Scientist: The target is a DUF2288 domain-containing protein from Pseudomonadota, possibly just one domain of it, and the binder is a nanobody.

Target sequence: MTEPIELMRAKLNTETAKTDWAELRPFFAKGQLIKVDNRLDLVDVAAHIAADDTESVREWMMSGQLVKLDDKTALDWEERKPAIWTVVLAPWILVQERGH

Starting nanobody: QVQLQESGGGLVQPGGSLRLSCAASGSTFNFGAAGWYRQAPGKQRELVAAILLESFTSYADSVKGRFTISRDNAKNTVYLQMNSLKPEDTAVYYCTAESLRRGKRYWGQGTQVTVSS

Folding the sequences together gives this model.
């Protein structure tokens, strides 16, 4: 049975955190960071993953809106050290630099 | 009820290969997230490999490049291909499957992998 997306979204919204790149760097090396495109709502994406909505998630992956964090972005974040919004779906961490 | 059953463990020489399988039964839940953990005697259980959906994977540094996690949704099965095995890979390997929406993690009973001359 699938939990209502709205209830999951509300729970995940309270668990969203602002995190510095330095804290994320070790997880990048392990391939555990998943970048969420700025056109998507981070909490909404996390809720759909948590609800096993494989169709929506697959579509986002195929369109490049949900991808493993690449080296270019990692280098950019290392240099700029921006605040990064995160949602943890252990061992995975969804990451998004809002407004960028 | 979800039950996870590992298979494919055994004794193998250094440099050898094994393929572990983890089959889920007794349930209709979809495996959105699955993984393999291992525990050697006297050590803490550690994550070896994880898979999210069909493509996102993560590996412990000690196995990267040697182990490959995969899944077959038609068979409701998760695999761990282990190549270039070393004595330090000796452990009981446990598969897990997780319903992320419910925060519920299921564990198999474990399969022994022994890498020894």
């Amino acid at each position: 049975m699938t939990e209502p997306i709205e209830l999951m979204r509300a729970k995940l919204n309270t668990e969203t955190a602002k995190t510095d790149w330095a804290e994320l760097r070790p997880f990048f090396a392990k391939g555990q960071l998943i970048k969420v495109d700025n056109r998507l709502d981070l909490v909404d994406v996390a809720a759909h993953i948590a609800a096993d909505d494989t169709e929506s998630v697959r579509e986002w992956m195929m369109s490049g809106q949900l991808v493993k964090l690449d080296d270019k972005t990692a280098l950019d974040w290392e240099e700029r050290k921006p605040a990064i919004w995160t949602v943890v779906l252990a061992p995975w961490i969804l990451v998004q630099e809002r407004g960028h | 009820q979800v039950q996870l059953q590992e298979s494919g463990g055994g004794l193998v020489q250094p440099g050898g290969s094994l393929r572990l399988s983890c089959a889920a039964s007794g349930s209709t839940f979809n495996f959105g997230a699955a993984g393999w953990y291992r525990q050697a005697p006297g050590k803490q259980r550690e994550l070896v490999a994880a898979i999210l959906l069909e493509s996102f994977t993560s590996y412990a540094d000690s196995v990267k490049g040697r182990f490959t996690i995969s899944r077959d949704n038609a068979k409701n099965t998760v695999y761990l291909q282990m190549n270039s095995l070393k004595p330090e890979d000796t452990a009981v390997y446990y598969c897990t499957a997780e319903s992320l929406r419910r925060g519920k993690r299921y564990w198999g009973q474990g399969t022994q992998v022994t890498v020894s001359s």

What does the site look like?

Colleague: It spans helices, strands and loops, mixing hydrophobic and charged residues. The starting nanobody meets it mostly through CDR2, with help from the framework and CDR3. All structures and binding effects here are computed, not measured, and may be mistaken. Numbering runs sequentially along each chain, without an antibody scheme.

Scientist: Each mutant is compared with the best design so far, the reference. What does p.Leu52Pro in CDR2 do?

Colleague: Predicted binding is weaker. Leu52 rests against target Trp92, whereas the mutant has no reliable pose. Proline shortens the side chain's reach and constrains the backbone, and either could matter.

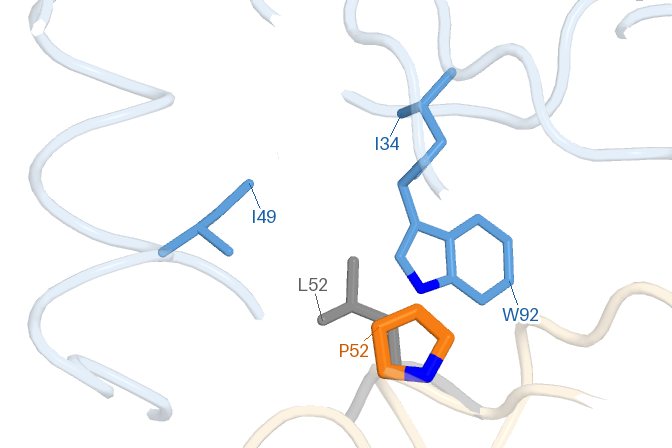
The p.Leu52Pro mutant overlaid on the reference pose, with the old side chain gray, the new one orange, and target Ile34, Ile49 and Trp92 blue. Each close-up shows one of several predicted models, with close polar atoms joined by dashes; the text goes by what most predictions agree on, which may be fewer bonds.

Scientist: And p.Leu53Arg, next door?

Colleague: It scores below the reference. Leu53 touches target Val57, and with arginine the complex cannot be modelled confidently. A charge probably suits that hydrophobic contact poorly.

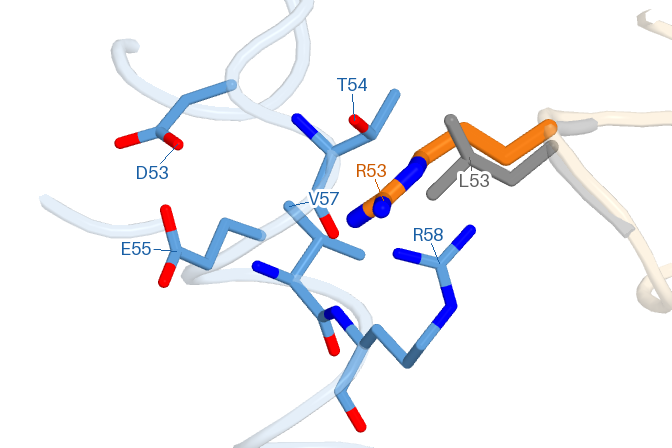
The p.Leu53Arg mutant overlaid on the reference pose, near target Thr54, Val57 and Arg58.

Scientist: What about p.Glu54Arg, also in CDR2?

Colleague: The predicted effect is negative. Glu54 forms a salt bridge with target Arg58, so reversing its charge plausibly turns attraction into repulsion, though the mutant's placement is uncertain.

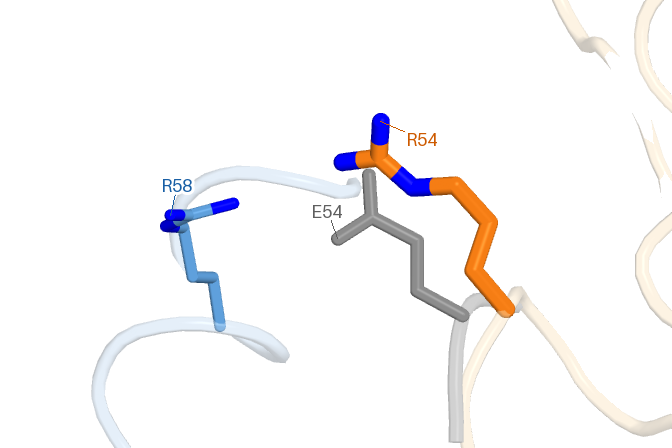
The p.Glu54Arg mutation beside target Arg58.

Scientist: How does p.Arg101Phe in CDR3 fare?

Colleague: It is expected to reduce affinity. Arg101 only grazes target Met8, Ala50, Ala51 and Asp52, and phenylalanine yields no dependable pose. Those faint contacts don't explain the loss.

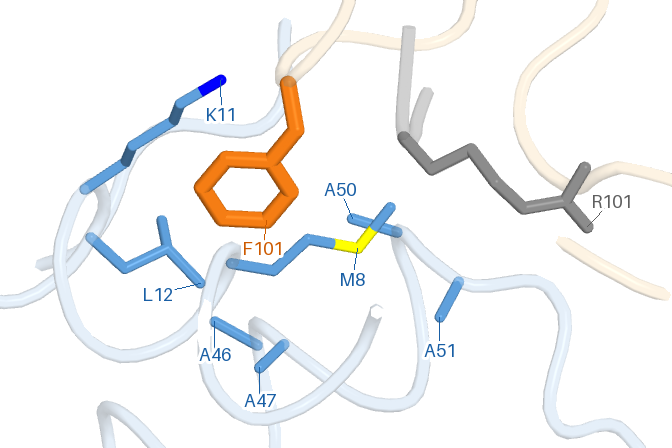
The p.Arg101Phe mutation with target Met8, Lys11, Ala50 and Ala51.

Scientist: Back in CDR2, what about p.Phe56Tyr?

Colleague: It is predicted to diminish binding. Phe56 nestles among target Ile34, Met61, Leu66, Val67, Lys68 and Trp92. Tyrosine's contacts are unresolved, but its hydroxyl may be costly to bury in this largely nonpolar pocket.

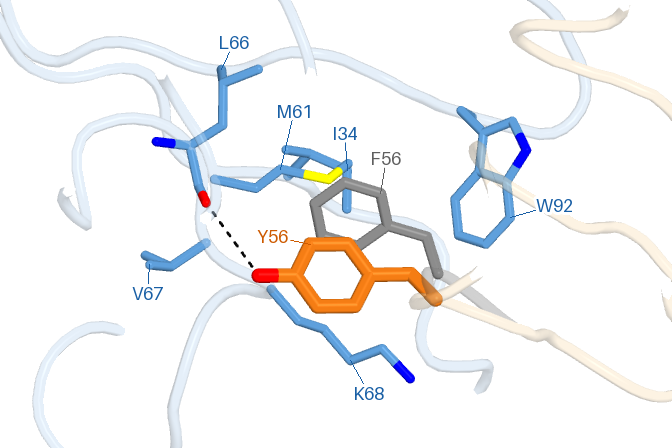
The p.Phe56Tyr mutation among target Ile34, Met61, Leu66 and Trp92.

Scientist: What happens with p.Ile51Leu in that loop?

Colleague: Predicted binding is about the same, so the mutation is not kept. Ile51 hardly reaches target Trp92, while Leu51 makes a backbone hydrogen bond to it. The pose shifts, bringing binder Leu53 against target Ile49 and binder Arg71 into a salt bridge with target Asp52. Extra contacts need not mean a better prediction.

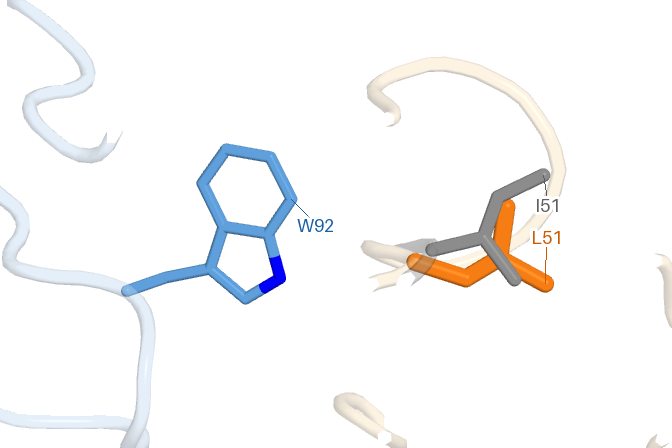
The p.Ile51Leu mutation beside target Trp92.

Scientist: And p.Leu53Lys?

Colleague: This mutant scores below the reference and has no trustworthy pose. Like arginine, lysine replaces the leucine touching target Val57 with a positive side chain, which nearby target Arg58 may repel.

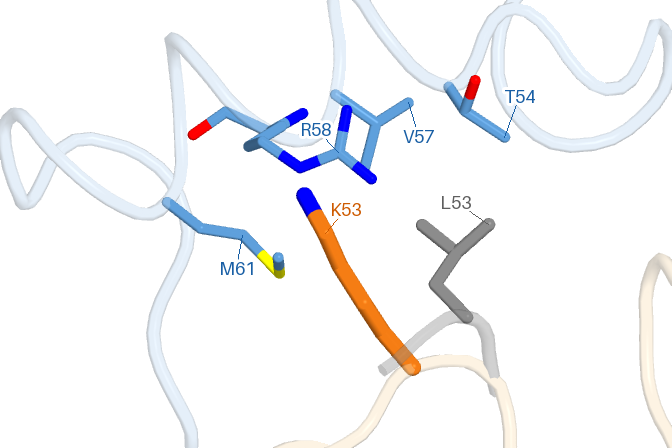
The p.Leu53Lys mutant overlaid on the reference pose, near target Val57, Arg58 and Met61.

Scientist: What does p.Arg101Met do in CDR3?

Colleague: The predicted effect is roughly neutral, and arginine stays. Methionine settles against target Met8 and Ala51, which arginine only brushes, but binder Phe56 loses contact with target Lys68. This position may accept flexible chains more readily than a rigid ring.

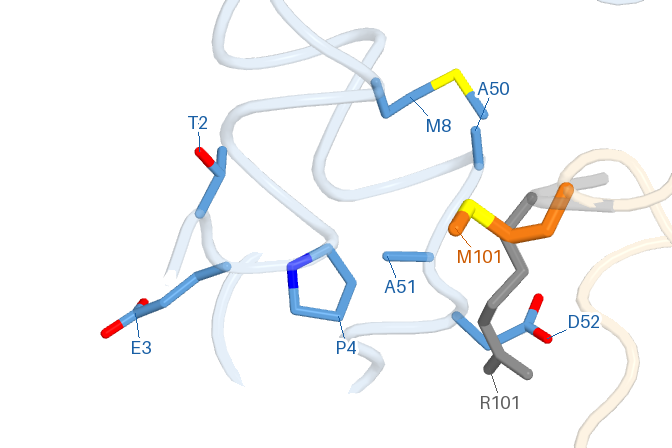
The p.Arg101Met mutation with target Met8, Ala50, Ala51 and Asp52.

Scientist: How about p.Leu52Ile in CDR2?

Colleague: Predicted binding is weaker. No convincing pose shows whether the contact with target Trp92 survives. Isoleucine is also hydrophobic, so this result and proline's suggest that leucine's shape matters.

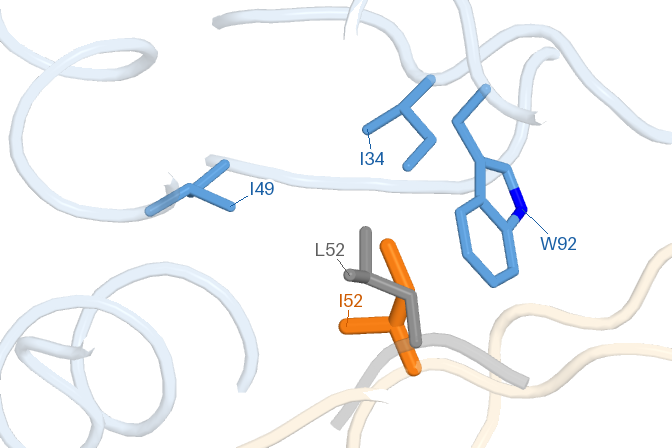
The p.Leu52Ile mutation near target Ile34, Ile49 and Trp92.

Scientist: And p.Ala50Met, at the start of CDR2?

Colleague: It is expected to reduce affinity. The binder's Ala50 lies against target Trp92. The mutant cannot be placed reliably, perhaps because there is no room for a longer side chain.

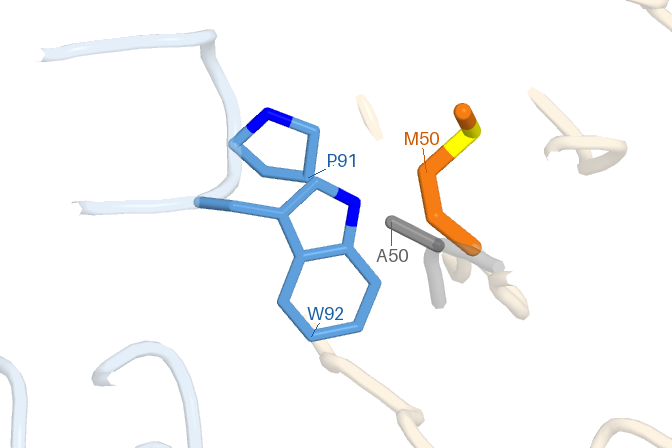
The p.Ala50Met mutation beside target Pro91 and Trp92.

Scientist: What is the prediction for p.Phe56Gly?

Colleague: It scores below the reference. Glycine removes the ring that sits between target Ile34, Met61, Trp92 and their neighbours. The pose is uncertain, but an unfilled pocket is a likely cause.

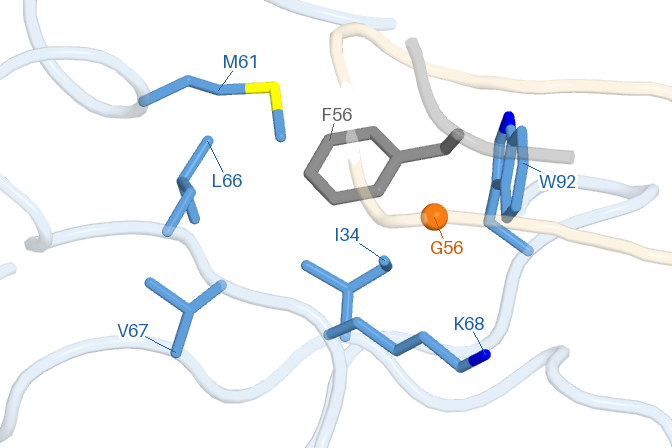
The p.Phe56Gly mutation among target Ile34, Met61, Val67 and Trp92.

Scientist: And p.Phe56Trp?

Colleague: The predicted effect is negative, again without a dependable pose. Tryptophan may be too bulky for phenylalanine's pocket. Taken with tyrosine and glycine, it suggests a close fit in both size and polarity.

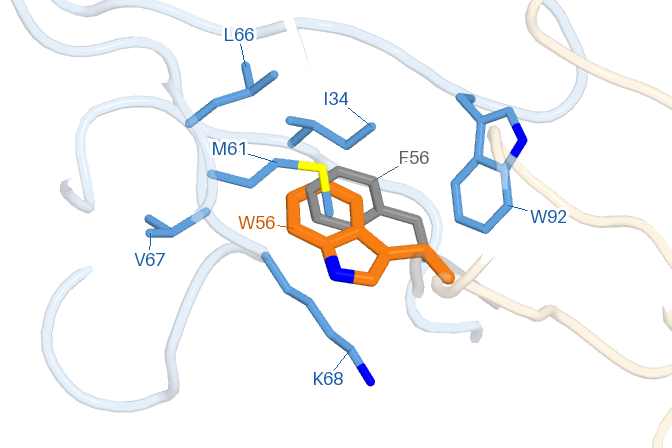
The p.Phe56Trp mutation among target Ile34, Met61, Lys68 and Trp92.

Scientist: How does p.Leu100His in CDR3 fare?

Colleague: It is predicted to boost binding, and this mutant becomes the reference. Leu100 contacts target Ala50. In a shifted pose, histidine keeps that contact and also reaches target Met8 and Leu89, so a flat ring may fit this patch better.

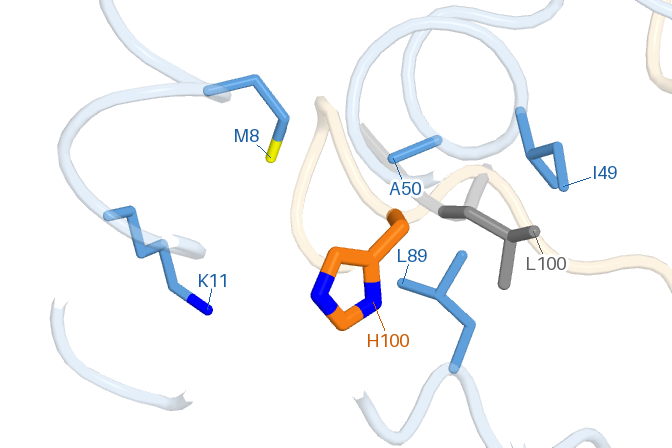
The p.Leu100His mutation with target Met8, Ala50 and Leu89.

Scientist: What about p.Gly32Ser in CDR1?

Colleague: Predicted binding is stronger, so Ser32 joins His100 in the reference. Glycine scarcely meets target Asp52. Serine hydrogen-bonds to it through both side chain and backbone, and also to the backbone of target Ile49. A small hydroxyl seems well matched to these polar groups. The pose shifts too: binder Leu52 reaches target Met61, and binder Lys64 regains a hydrogen bond to the backbone of target Ala29, present in the starting design.

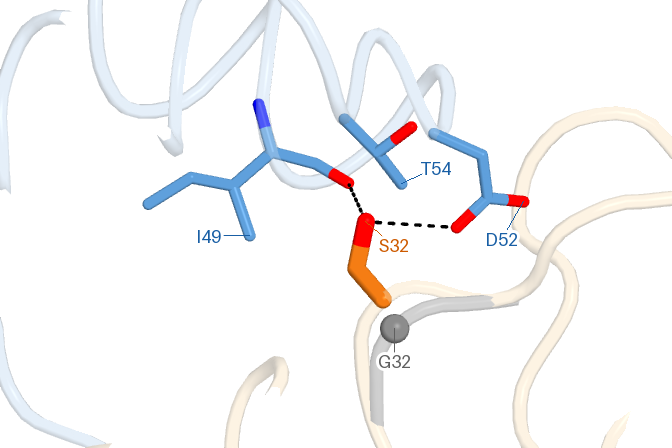
The p.Gly32Ser mutation near target Ile49, Asp52 and Thr54.

Scientist: What does p.His100Tyr do?

Colleague: It is expected to enhance affinity greatly, and tyrosine is carried forward. In the current reference, His100 rests only on target Ala50. Tyrosine lies against target Ala50 and Leu89 and hydrogen-bonds to the backbones of target Leu89 and Ala90. Its longer reach probably lets the ring cover nonpolar surface while the hydroxyl anchors it. Binder Leu52 also gains contact with target Ile49.

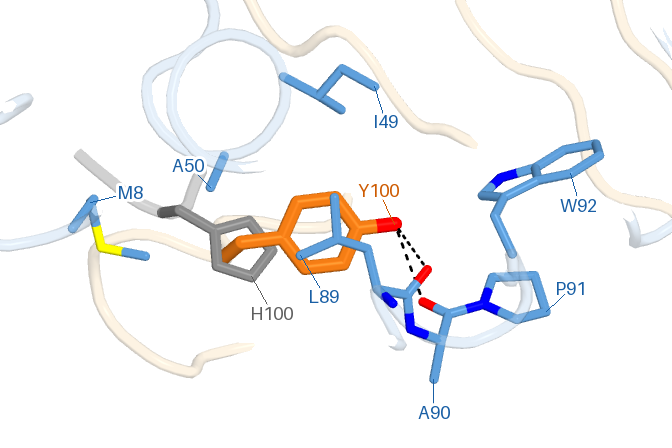
The p.His100Tyr mutation with target Ala50, Leu89 and Ala90.

Scientist: And p.Ala34Met in CDR1?

Colleague: The mutant scores above the reference and replaces it. Neither alanine nor methionine here touches the target steadily. Elsewhere, binder Phe29 now meets target Asp52, and binder Thr57 recovers its backbone hydrogen bond to target Lys68. Methionine might support the loops from within, but direct contacts don't explain the gain.

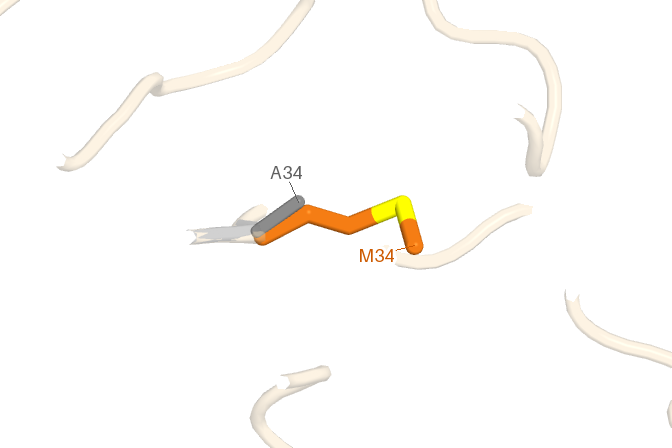
The p.Ala34Met mutation, with no target residue close enough to be drawn.

Scientist: Which design is best overall?

Colleague: The one carrying p.Gly32Ser, p.Ala34Met and p.Leu100Tyr relative to the start. Its predicted binding is far stronger than the starting nanobody's, and its interface is modelled with confidence.

Final nanobody: QVQLQESGGGLVQPGGSLRLSCAASGSTFNFSAMGWYRQAPGKQRELVAAILLESFTSYADSVKGRFTISRDNAKNTVYLQMNSLKPEDTAVYYCTAESYRRGKRYWGQGTQVTVSS

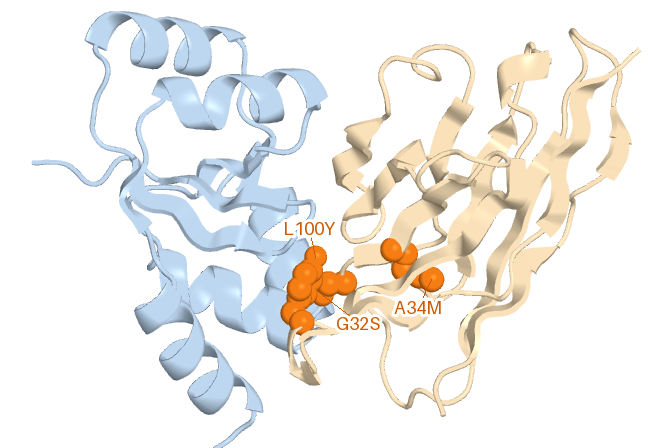
The whole final complex, with the target pale blue, the binder pale orange and the side chains that differ from the start as orange spheres.

Scientist: So what does this target want from a binder?

Colleague: The predictions favor a closely fitted hydrophobic CDR2. That means Phe56 in the pocket around target Ile34, Met61 and Trp92, a small Ala50 and a leucine at 52 against that same tryptophan, and Leu53 on target Val57. Beside them, they favor acidic Glu54 facing target Arg58. Binder Ser58 hydrogen-bonds to target Lys30 and Gln32, and binder Leu47 covers target Pro91, though no mutant tests either position.

Around that core, the predictions favor side chains that combine packing with hydrogen bonds: a small hydroxyl at binder position 32 for target Ile49 and Asp52, and tyrosine at 100 for target Ala50, Leu89 and Ala90. Methionine at binder position 34 appears to help indirectly.

In the binder, they argue against positive charge at 53 or 54, methionine's bulk at 50, proline or isoleucine at 52, phenylalanine at 101, and removing, enlarging or hydroxylating the ring at 56.